Substitutions in an antibody Fv against a Thiomonas GTP-binding protein

The target is a GTP-binding protein from Thiomonas: MWMDHHDLLREFPEEAKAIVALRERNGHFDARCARFDAVSAEIVRIERGKESAGDAQLHTLRLDRLKLKDEIVALLRQG

The starting Fv, numbered sequentially along each of its heavy (HC) and light (LC) chains: VH: QVQLLQSGAELVRPGSSVKISCKASGYTLTVYEMHWVKQRPGQGLEWIGQILIFYDRIHYNGNFRDKATLTADKSSSTAYMHLSSLTSEDSAVYFCARLGVTGPYFAYWGQGTLVTVSA VL: DIQMTQSPASLSVSVGETVTITCRASENIDNNLIWYQQKQGKSPQLLVYAADNLEDGVPSRFSGSGSGTQYSLKINSLQSEDFGSYYCQHSSSSSSTFGAGTKLEIK

In silico complex, binder last:
Amino acid sequence: MWMDHHDLLREFPEEAKAIVALRERNGHFDARCARFDAVSAEIVRIERGKESAGDAQLHTLRLDRLKLKDEIVALLRQG
Amino acid sequence: QVQLLQSGAELVRPGSSVKISCKASGYTLTVYEMHWVKQRPGQGLEWIGQILIFYDRIHYNGNFRDKATLTADKSSSTAYMHLSSLTSEDSAVYFCARLGVTGPYFAYWGQGTLVTVSA
Amino acid sequence: DIQMTQSPASLSVSVGETVTITCRASENIDNNLIWYQQKQGKSPQLLVYAADNLEDGVPSRFSGSGSGTQYSLKINSLQSEDFGSYYCQHSSSSSSTFGAGTKLEIK
């Protein structure tokens, strides 16, 4: 399940157990992880030509992904 | 620029149904939750439910489980809410809304759709 | 589900006065409390998030406070543009609850 489309676990393999545990007990953290994975999957679809998008749309998705990544990392380091 | 544009006002009879649309632009509809909120005239805000297309995930306020059905269409970038078995209690303005990228608050709102149920 | 009890339901005040609106949660919500302002005929607009963080562009006369189950929105030196309705909100990943609202009217 986690390996299907989870760029977050691939970027932070040493934190995988912590991520899974926090997702189970904190619904807002889980929602951010889910959004990160959804945004990441859409970027990959566009980059692989499965979906067309303008440069501005792809840029916005990449910025959103970075915001989500930074917040997830911050929340993990706090507990 | 994120924008949510809703369909126009509806005047309908009791017992009928209505389908409200919310066209999303400036972002990818499928990767962000779309929320719906009810506001009766002169009254407060009431959350109806949310839909996230990427995970086929829909959650409803229990008060609306038998009243509202949420759907979305990726190709038209439009979310929909269907309200069934209308009564005067369903007369309200209905908003679609989206959370901010990281925050748990509604950063973007549609302009509202007035539904009036009149005998 | 968490219940949000907002008070007062309405308030008639003059420009320049200080106003406090309260919101009580049925259980601890760990500062996951949001305040919105809604002008007549408009969509709600964010004022405060996480109980006490003022959204960019919101005048400093607005402030949020509280913790646990008890939260407040304070408006110092009320201005004419501040009349309207105010709502607190708590949300989880799968649900959201608004307070019943406070209508702020000109005396």

Every structure and binding outcome here comes from prediction, and none has been measured.

Trial 1 makes HC L52F and HC T102V, and predicted binding improves. HC L52 has no lasting contact with the target, whereas the larger phenylalanine reaches target A38. HC V102 keeps the threonine's backbone hydrogen bond to target R32 and its place against K67, L68 and E71. A methyl in place of a hydroxyl plausibly suits that leucine and the aliphatic stems of its charged neighbors. Either substitution could be responsible, and both go into the incumbent, the best design so far.

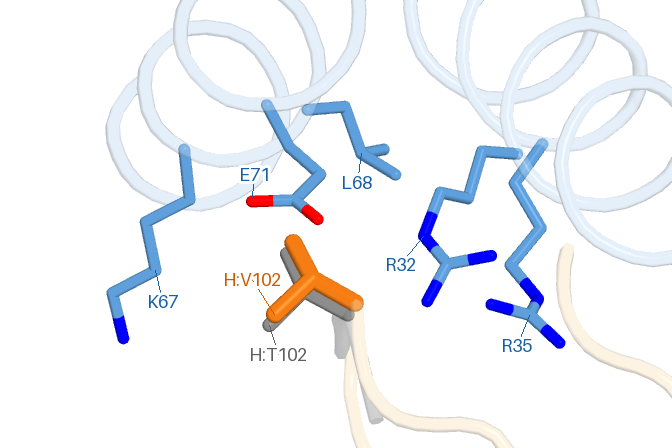
HC T102V among target R32, K67, L68 and E71, with the old side chain gray, the new one orange and target residues blue. The close-ups each come from a single predicted structure, whose polar contacts are dashed; a bond that most other predictions lack is treated as absent in the text.

Trial 2 assesses HC V102M with LC S91Y; the binder is predicted to underperform the incumbent badly. HC M102 still meets target K67 and E71 but loses L68, and HC V101 comes off target K67. LC Y91 keeps the serine's backbone hydrogen bond to target H28. The losses suggest that a long side chain fits this patch less well than compact valine.

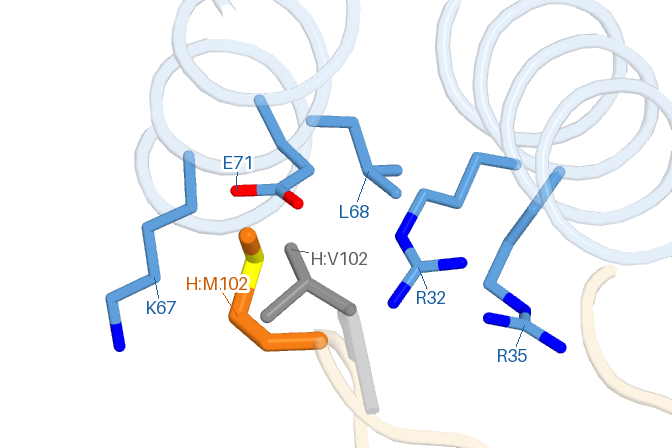
HC V102M beside target R32, K67, L68 and E71.

Trial 3 is HC V31Y with HC Y32R, and in short the prediction is much worse. In the incumbent, HC V31 rests against target A38, V39 and E42, while HC Y32 lies along target R35 and hydrogen bonds to D64. The variant cannot be placed reliably, so crowding by the tyrosine and repulsion between the new arginine and target R35 are only guesses.

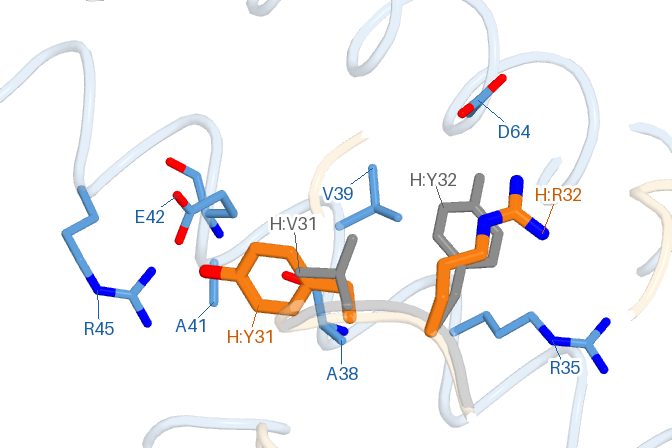
HC V31Y and HC Y32R laid onto the incumbent's pose, near target R35, A38, V39, E42 and D64.

Under HC G26Y and HC V102Q in trial 4, modelled binding is impaired. HC G26 only grazes target T60, and the tyrosine finds no stable partner. HC Q102 touches target K67 and hydrogen bonds to its backbone, but gives up the valine's contacts with R32, L68 and E71. That looks like a poor trade for a new polar bond.

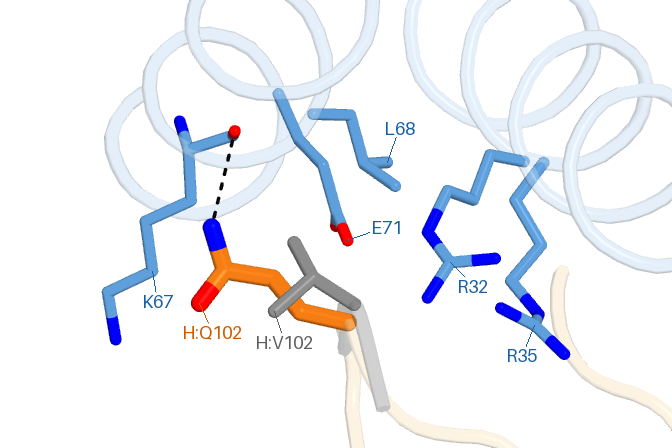
HC V102Q with target R32, K67, L68 and E71.

Trial 5 tests HC Y55F with HC L99N; the binder is expected to perform like the incumbent. Without its hydroxyl, HC F55 stays against target A34 but loses the bond to that residue's backbone and the contact with H5. HC N99 sits more firmly on target R35 than the leucine does, and the backbones of HC G100 and G103 gain hydrogen bonds to that arginine. Gains and losses may cancel, and neither substitution is kept.

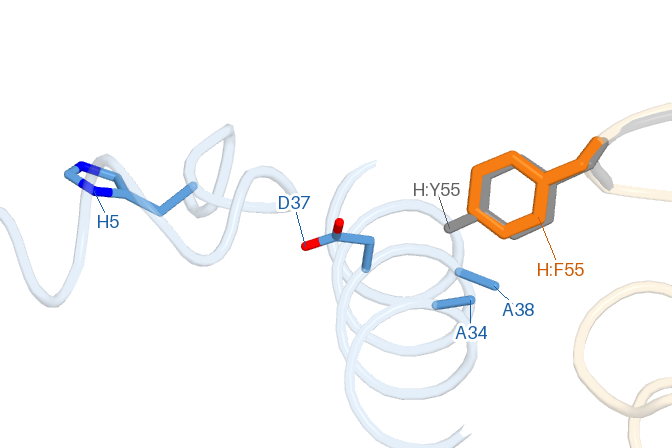
HC Y55F near target H5, A34, D37 and A38.

Trial 6 brings HC V31L and HC Y55R, and I'd sum up the prediction as far worse. HC L31 touches the same target residues as valine, but HC T28 loses target E42 and Q57, and HC F52 loses target A38. HC R55 abandons the tyrosine's hold on target H5 and A34 and puts a positive charge near target R23. Repulsion and extra bulk could both contribute.

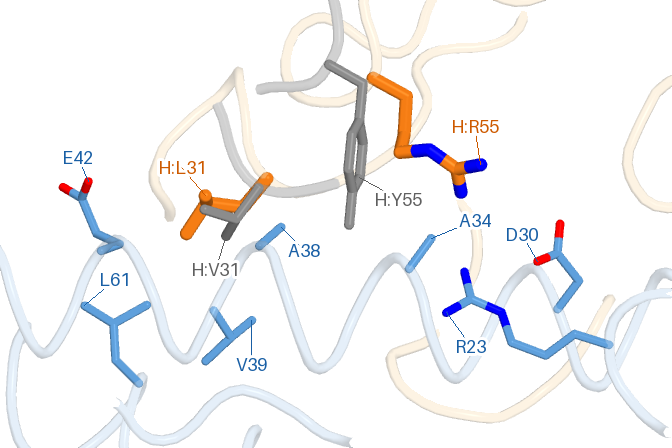
HC V31L and HC Y55R with target R23, A34, A38, V39 and E42.

With HC V31A and HC Y32F in trial 7, predicted binding is preserved. The alanine keeps target A38 and V39 but no longer reaches E42. HC F32 cannot hydrogen bond to target D64, yet its ring lies against R35, V39 and D64, so the hydroxyl seems dispensable. The incumbent stays.

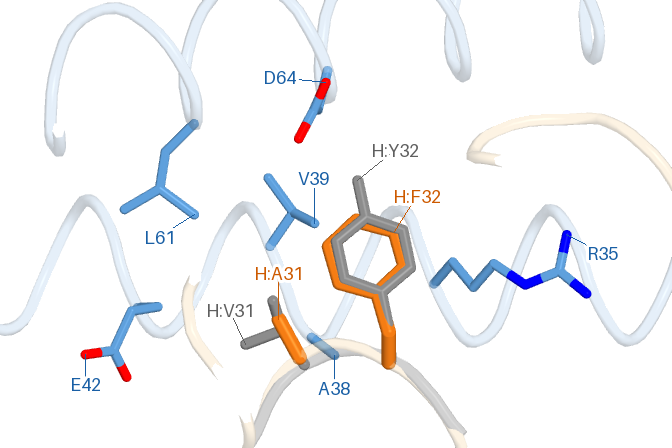
HC V31A and HC Y32F facing target R35, A38, V39, E42 and D64.

Trial 8 assesses HC L99F with HC V102W; the modelled binder falls far short of the incumbent. HC F99 only brushes target R35, as the leucine does. HC W102 retains target R32, K67 and E71 but loses L68. Methionine and glutamine lose that same contact, which suggests that larger side chains cannot settle where valine does.

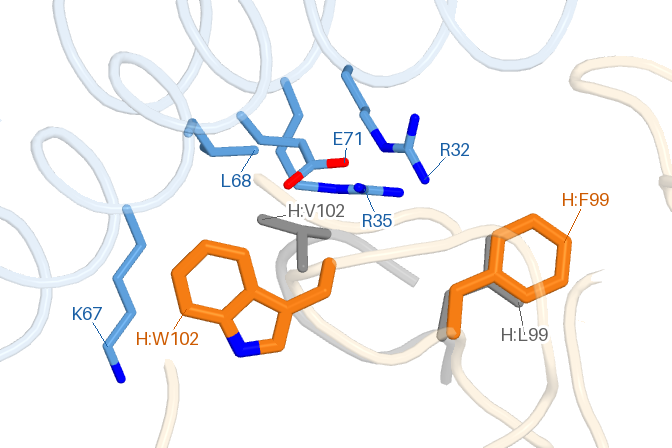
HC V102W and HC L99F near target R32, R35, K67, L68 and E71.

Trial 9 pairs HC T30V with HC P104D, and in a word the prediction is better. HC position 30 skims target E42 with either side chain. HC P104 simply leans on target H28, whereas aspartate keeps that contact, adds a hydrogen bond to it and forms a salt bridge with target R32. An acid facing this basic patch is the likelier explanation, though it is not tested alone. Both substitutions join the incumbent.

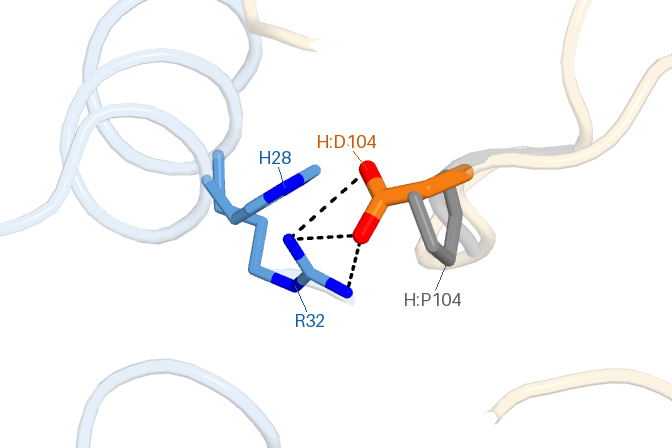
HC P104D beside target H28 and R32.

Under HC Y32F and HC L99V in trial 10, computed binding is improved. HC F32 gives up the hydrogen bond to target D64 but lies against both D64 and R35. HC V99 makes firm contact with target R35, which also gains hydrogen bonds from the HC G100 and G103 backbones and a salt bridge from HC D104. Asparagine at HC 99 comes with the same backbone bonds, so a residue smaller than leucine may help the loop close around the arginine. Both are carried forward.

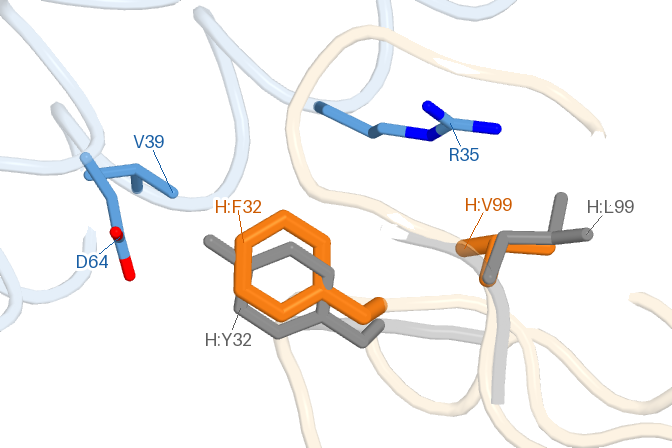
HC Y32F and HC L99V with target R35, V39 and D64.

Trial 11 tests HC E33D with HC Y55F; the binder is predicted to underperform the incumbent. HC D33 keeps the glutamate's salt bridge to target R35. HC F55 again loses the hydrogen bond to the target A34 backbone, and HC D104 no longer rests against target H28. The missing hydroxyl, the shorter acid or both may be to blame.

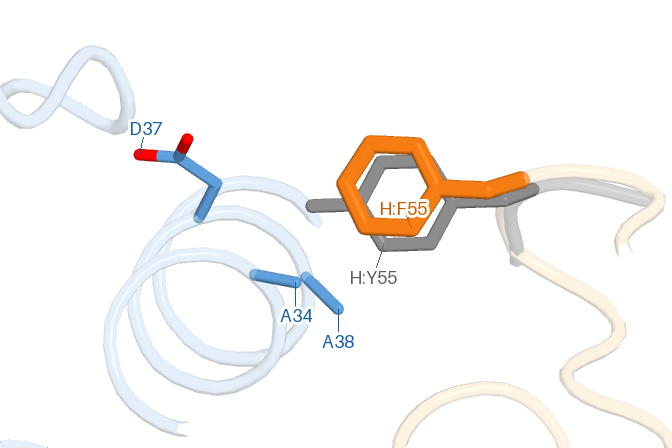
HC Y55F next to target A34, D37 and A38.

Trial 12 is HC T28Y with HC F52L, and my one-word summary of the prediction is worse. HC Y28 keeps target E42 and reaches I46 and L61, but sacrifices the threonine's hydrogen bond to Q57. HC F52 now covers target A34, R35 and A38, whereas leucine just grazes A34. Nearby, HC V31 loses target E42, HC F32 loses target D64, and HC R57 approaches the like-charged target R23. The new hydrophobic contacts apparently fail to cover these costs.

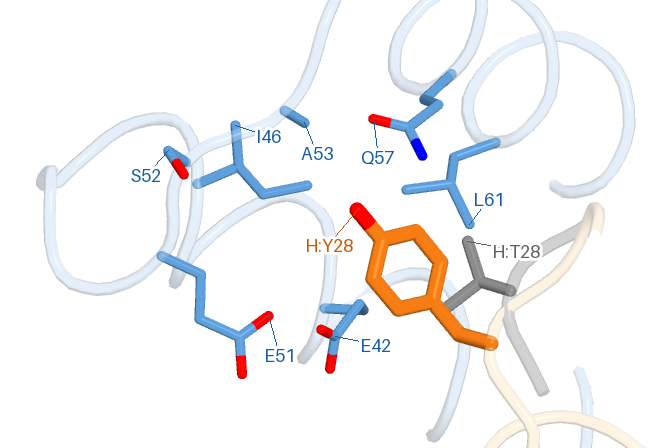
HC T28Y among target E42, I46, Q57 and L61.

With HC V31M and HC F32L in trial 13, predicted binding is impaired. The methionine holds target A38 but loses V39 and E42, and the leucine holds R35 but loses D64. HC Y27 picks up target T60, L61 and D64, while HC T28 loses its contacts and HC Y55 its hydrogen bond. This looks like CDR-H1 shifting into a less favorable position.

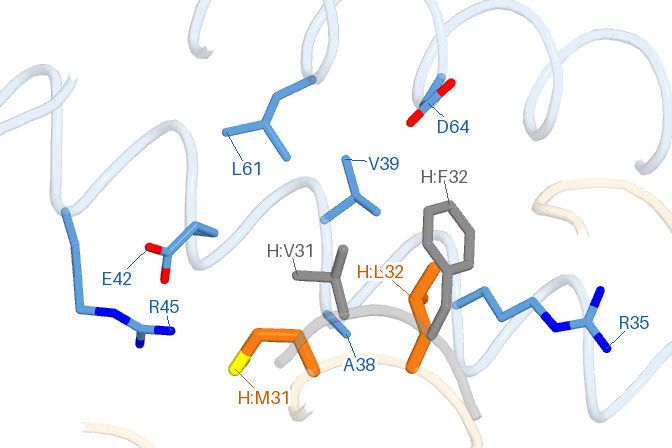
HC V31M and HC F32L near target R35, A38, V39, E42 and D64.

Trial 14 assesses HC F52Y with LC S91Y; the modelled binder is on a par with the incumbent, which stays. HC Y52 meets target A34, R35 and A38 more loosely than phenylalanine, and HC E33 loses its salt bridge. New contacts from HC V31 to target L61 and HC F32 to target V39 may compensate. LC Y91, like the serine, only brushes target H28, and also skims R35. Its tolerance here points toward HC V102M as the problem in trial 2.

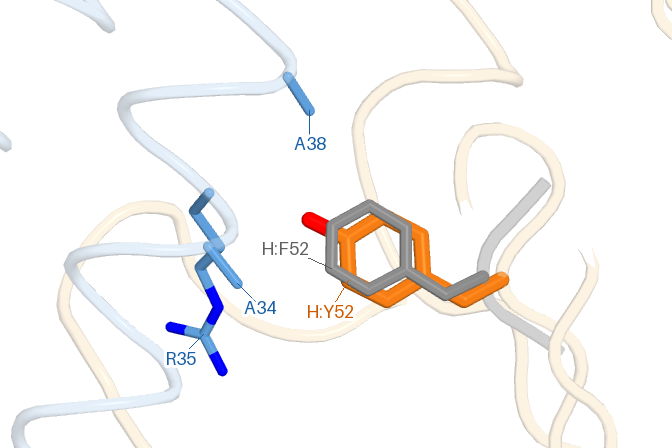
HC F52Y with target A34, R35 and A38.

Trial 15 combines HC Y55H and HC D104W, and in a word the prediction is neutral. Histidine preserves both the contact with target A34 and the hydrogen bond to its backbone. HC W104 replaces the aspartate's hydrogen bond and salt bridges with a broad ring against target H28 and R32, while LC N32 loses its hold on target H28. Aromatic surface may be able to stand in for charge here. Neither substitution is adopted.

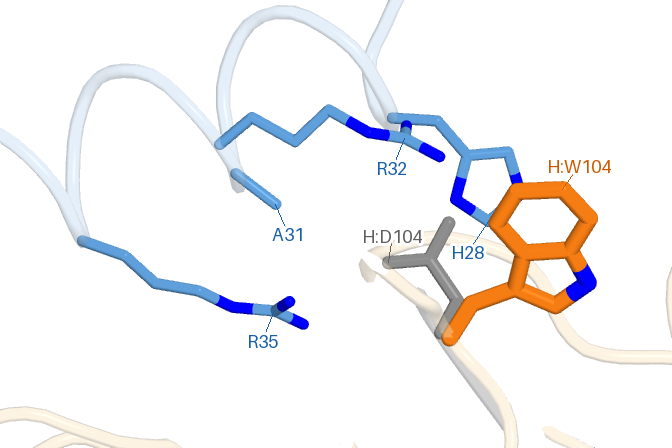
HC D104W beside target H28, A31, R32 and R35.

Under HC Y55F and HC V99G in trial 16, expected binding is impaired. HC F55 touches target H5 and A34 but lacks the hydrogen bond. Glycine removes the valine's contact with target R35, HC G100 loses its bond to that arginine, and HC V101 leaves target K67. HC 99 may need some side chain to support the loop, although the lost hydroxyl could share the blame.

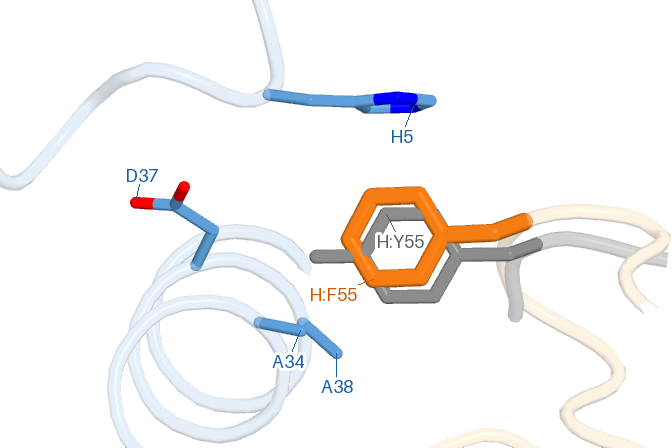
HC Y55F with target H5, A34, D37 and A38.

Trial 17 tests HC E33Y with HC G100K; the binder is predicted to trail the incumbent by a wide margin. HC Y33 lies against target A31 and R35 but cannot make the glutamate's salt bridge. HC K100 keeps the backbone bond to target R35, yet removing an acid and adding a base near that arginine is probably unfavorable. HC F32 also loses target R35 and D64, and HC T28 loses target Q57, although HC Y27 and F54 gain contacts.

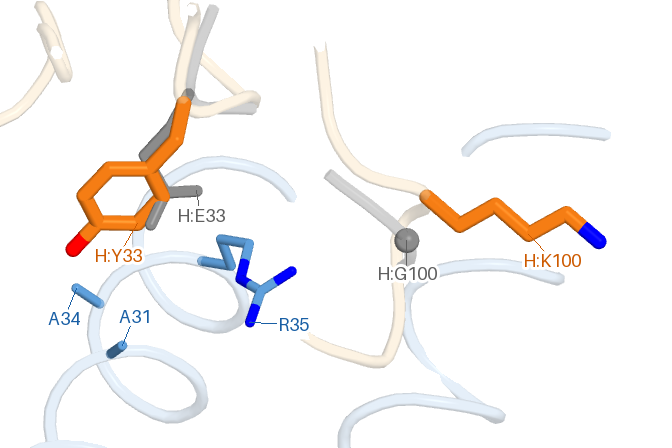
HC E33Y and HC G100K near target A31, A34 and R35.

Trial 18 is HC E33D with HC V102T, and put briefly the prediction is much worse. Both residues keep their predecessors' contacts. HC Y55 switches its hydrogen bond from target A34 to D37, and HC D104 eases off target H28, which hardly explains so large a drop. Trial 11 shares HC E33D and suffers less, hinting that a hydroxyl beside target L68 is costly.

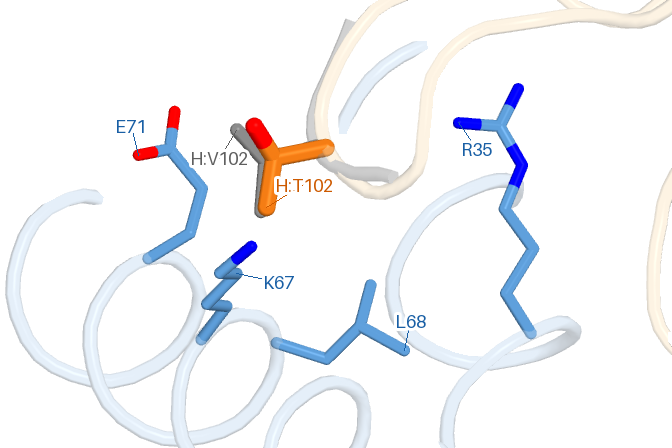
HC V102T among target R35, K67, L68 and E71.

The best design overall is the incumbent from trial 10, carrying HC T30V, Y32F, L52F, L99V, T102V and P104D with an unchanged LC. It is predicted to bind far better than the start, with a confidently modelled interface.

Its sequence: VH: QVQLLQSGAELVRPGSSVKISCKASGYTLVVFEMHWVKQRPGQGLEWIGQIFIFYDRIHYNGNFRDKATLTADKSSSTAYMHLSSLTSEDSAVYFCARVGVVGDYFAYWGQGTLVTVSA VL: DIQMTQSPASLSVSVGETVTITCRASENIDNNLIWYQQKQGKSPQLLVYAADNLEDGVPSRFSGSGSGTQYSLKINSLQSEDFGSYYCQHSSSSSSTFGAGTKLEIK

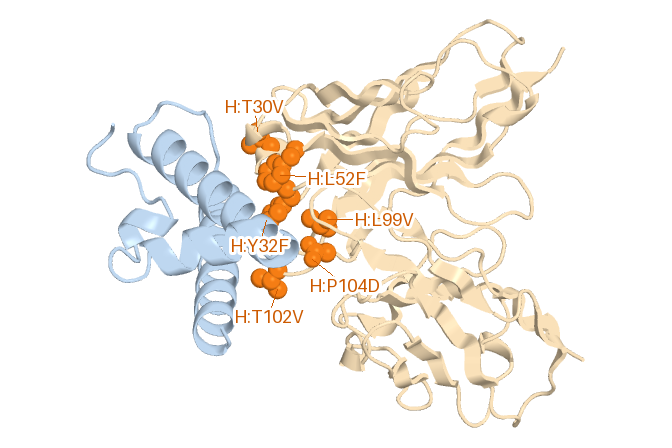
The whole final complex, with the target pale blue, the binder pale orange and side chains that differ from the start as orange spheres.

The predictions favor a binder that surrounds target R35, with glutamate at HC 33, aromatic rings at HC 32 and 52, and a compact valine at HC 99 beside the CDR-H3 backbone that hydrogen bonds to the arginine. Aspartate at HC 104 complements target H28, R32 and R35, though tryptophan appears tolerable. LC N32 and S93 add contacts with target H28 and G27, respectively.

Around that center, they favor small nonpolar side chains: valines at HC 101 and 102 against target K67 and L68, and valine or alanine at HC 31 against target A38 and V39. HC F54 covers target A38 and A41, HC T28 bonds to target Q57, and tyrosine or histidine at HC 55 donates a hydrogen bond to the target A34 backbone. Since the substitutions all come in pairs, these individual preferences are inferences. On that basis, the predictions argue against larger residues at HC 31, larger or polar ones at HC 102, glycine at HC 99, shortening or removing the HC 33 acid, and new positive charge near target R23 or R35.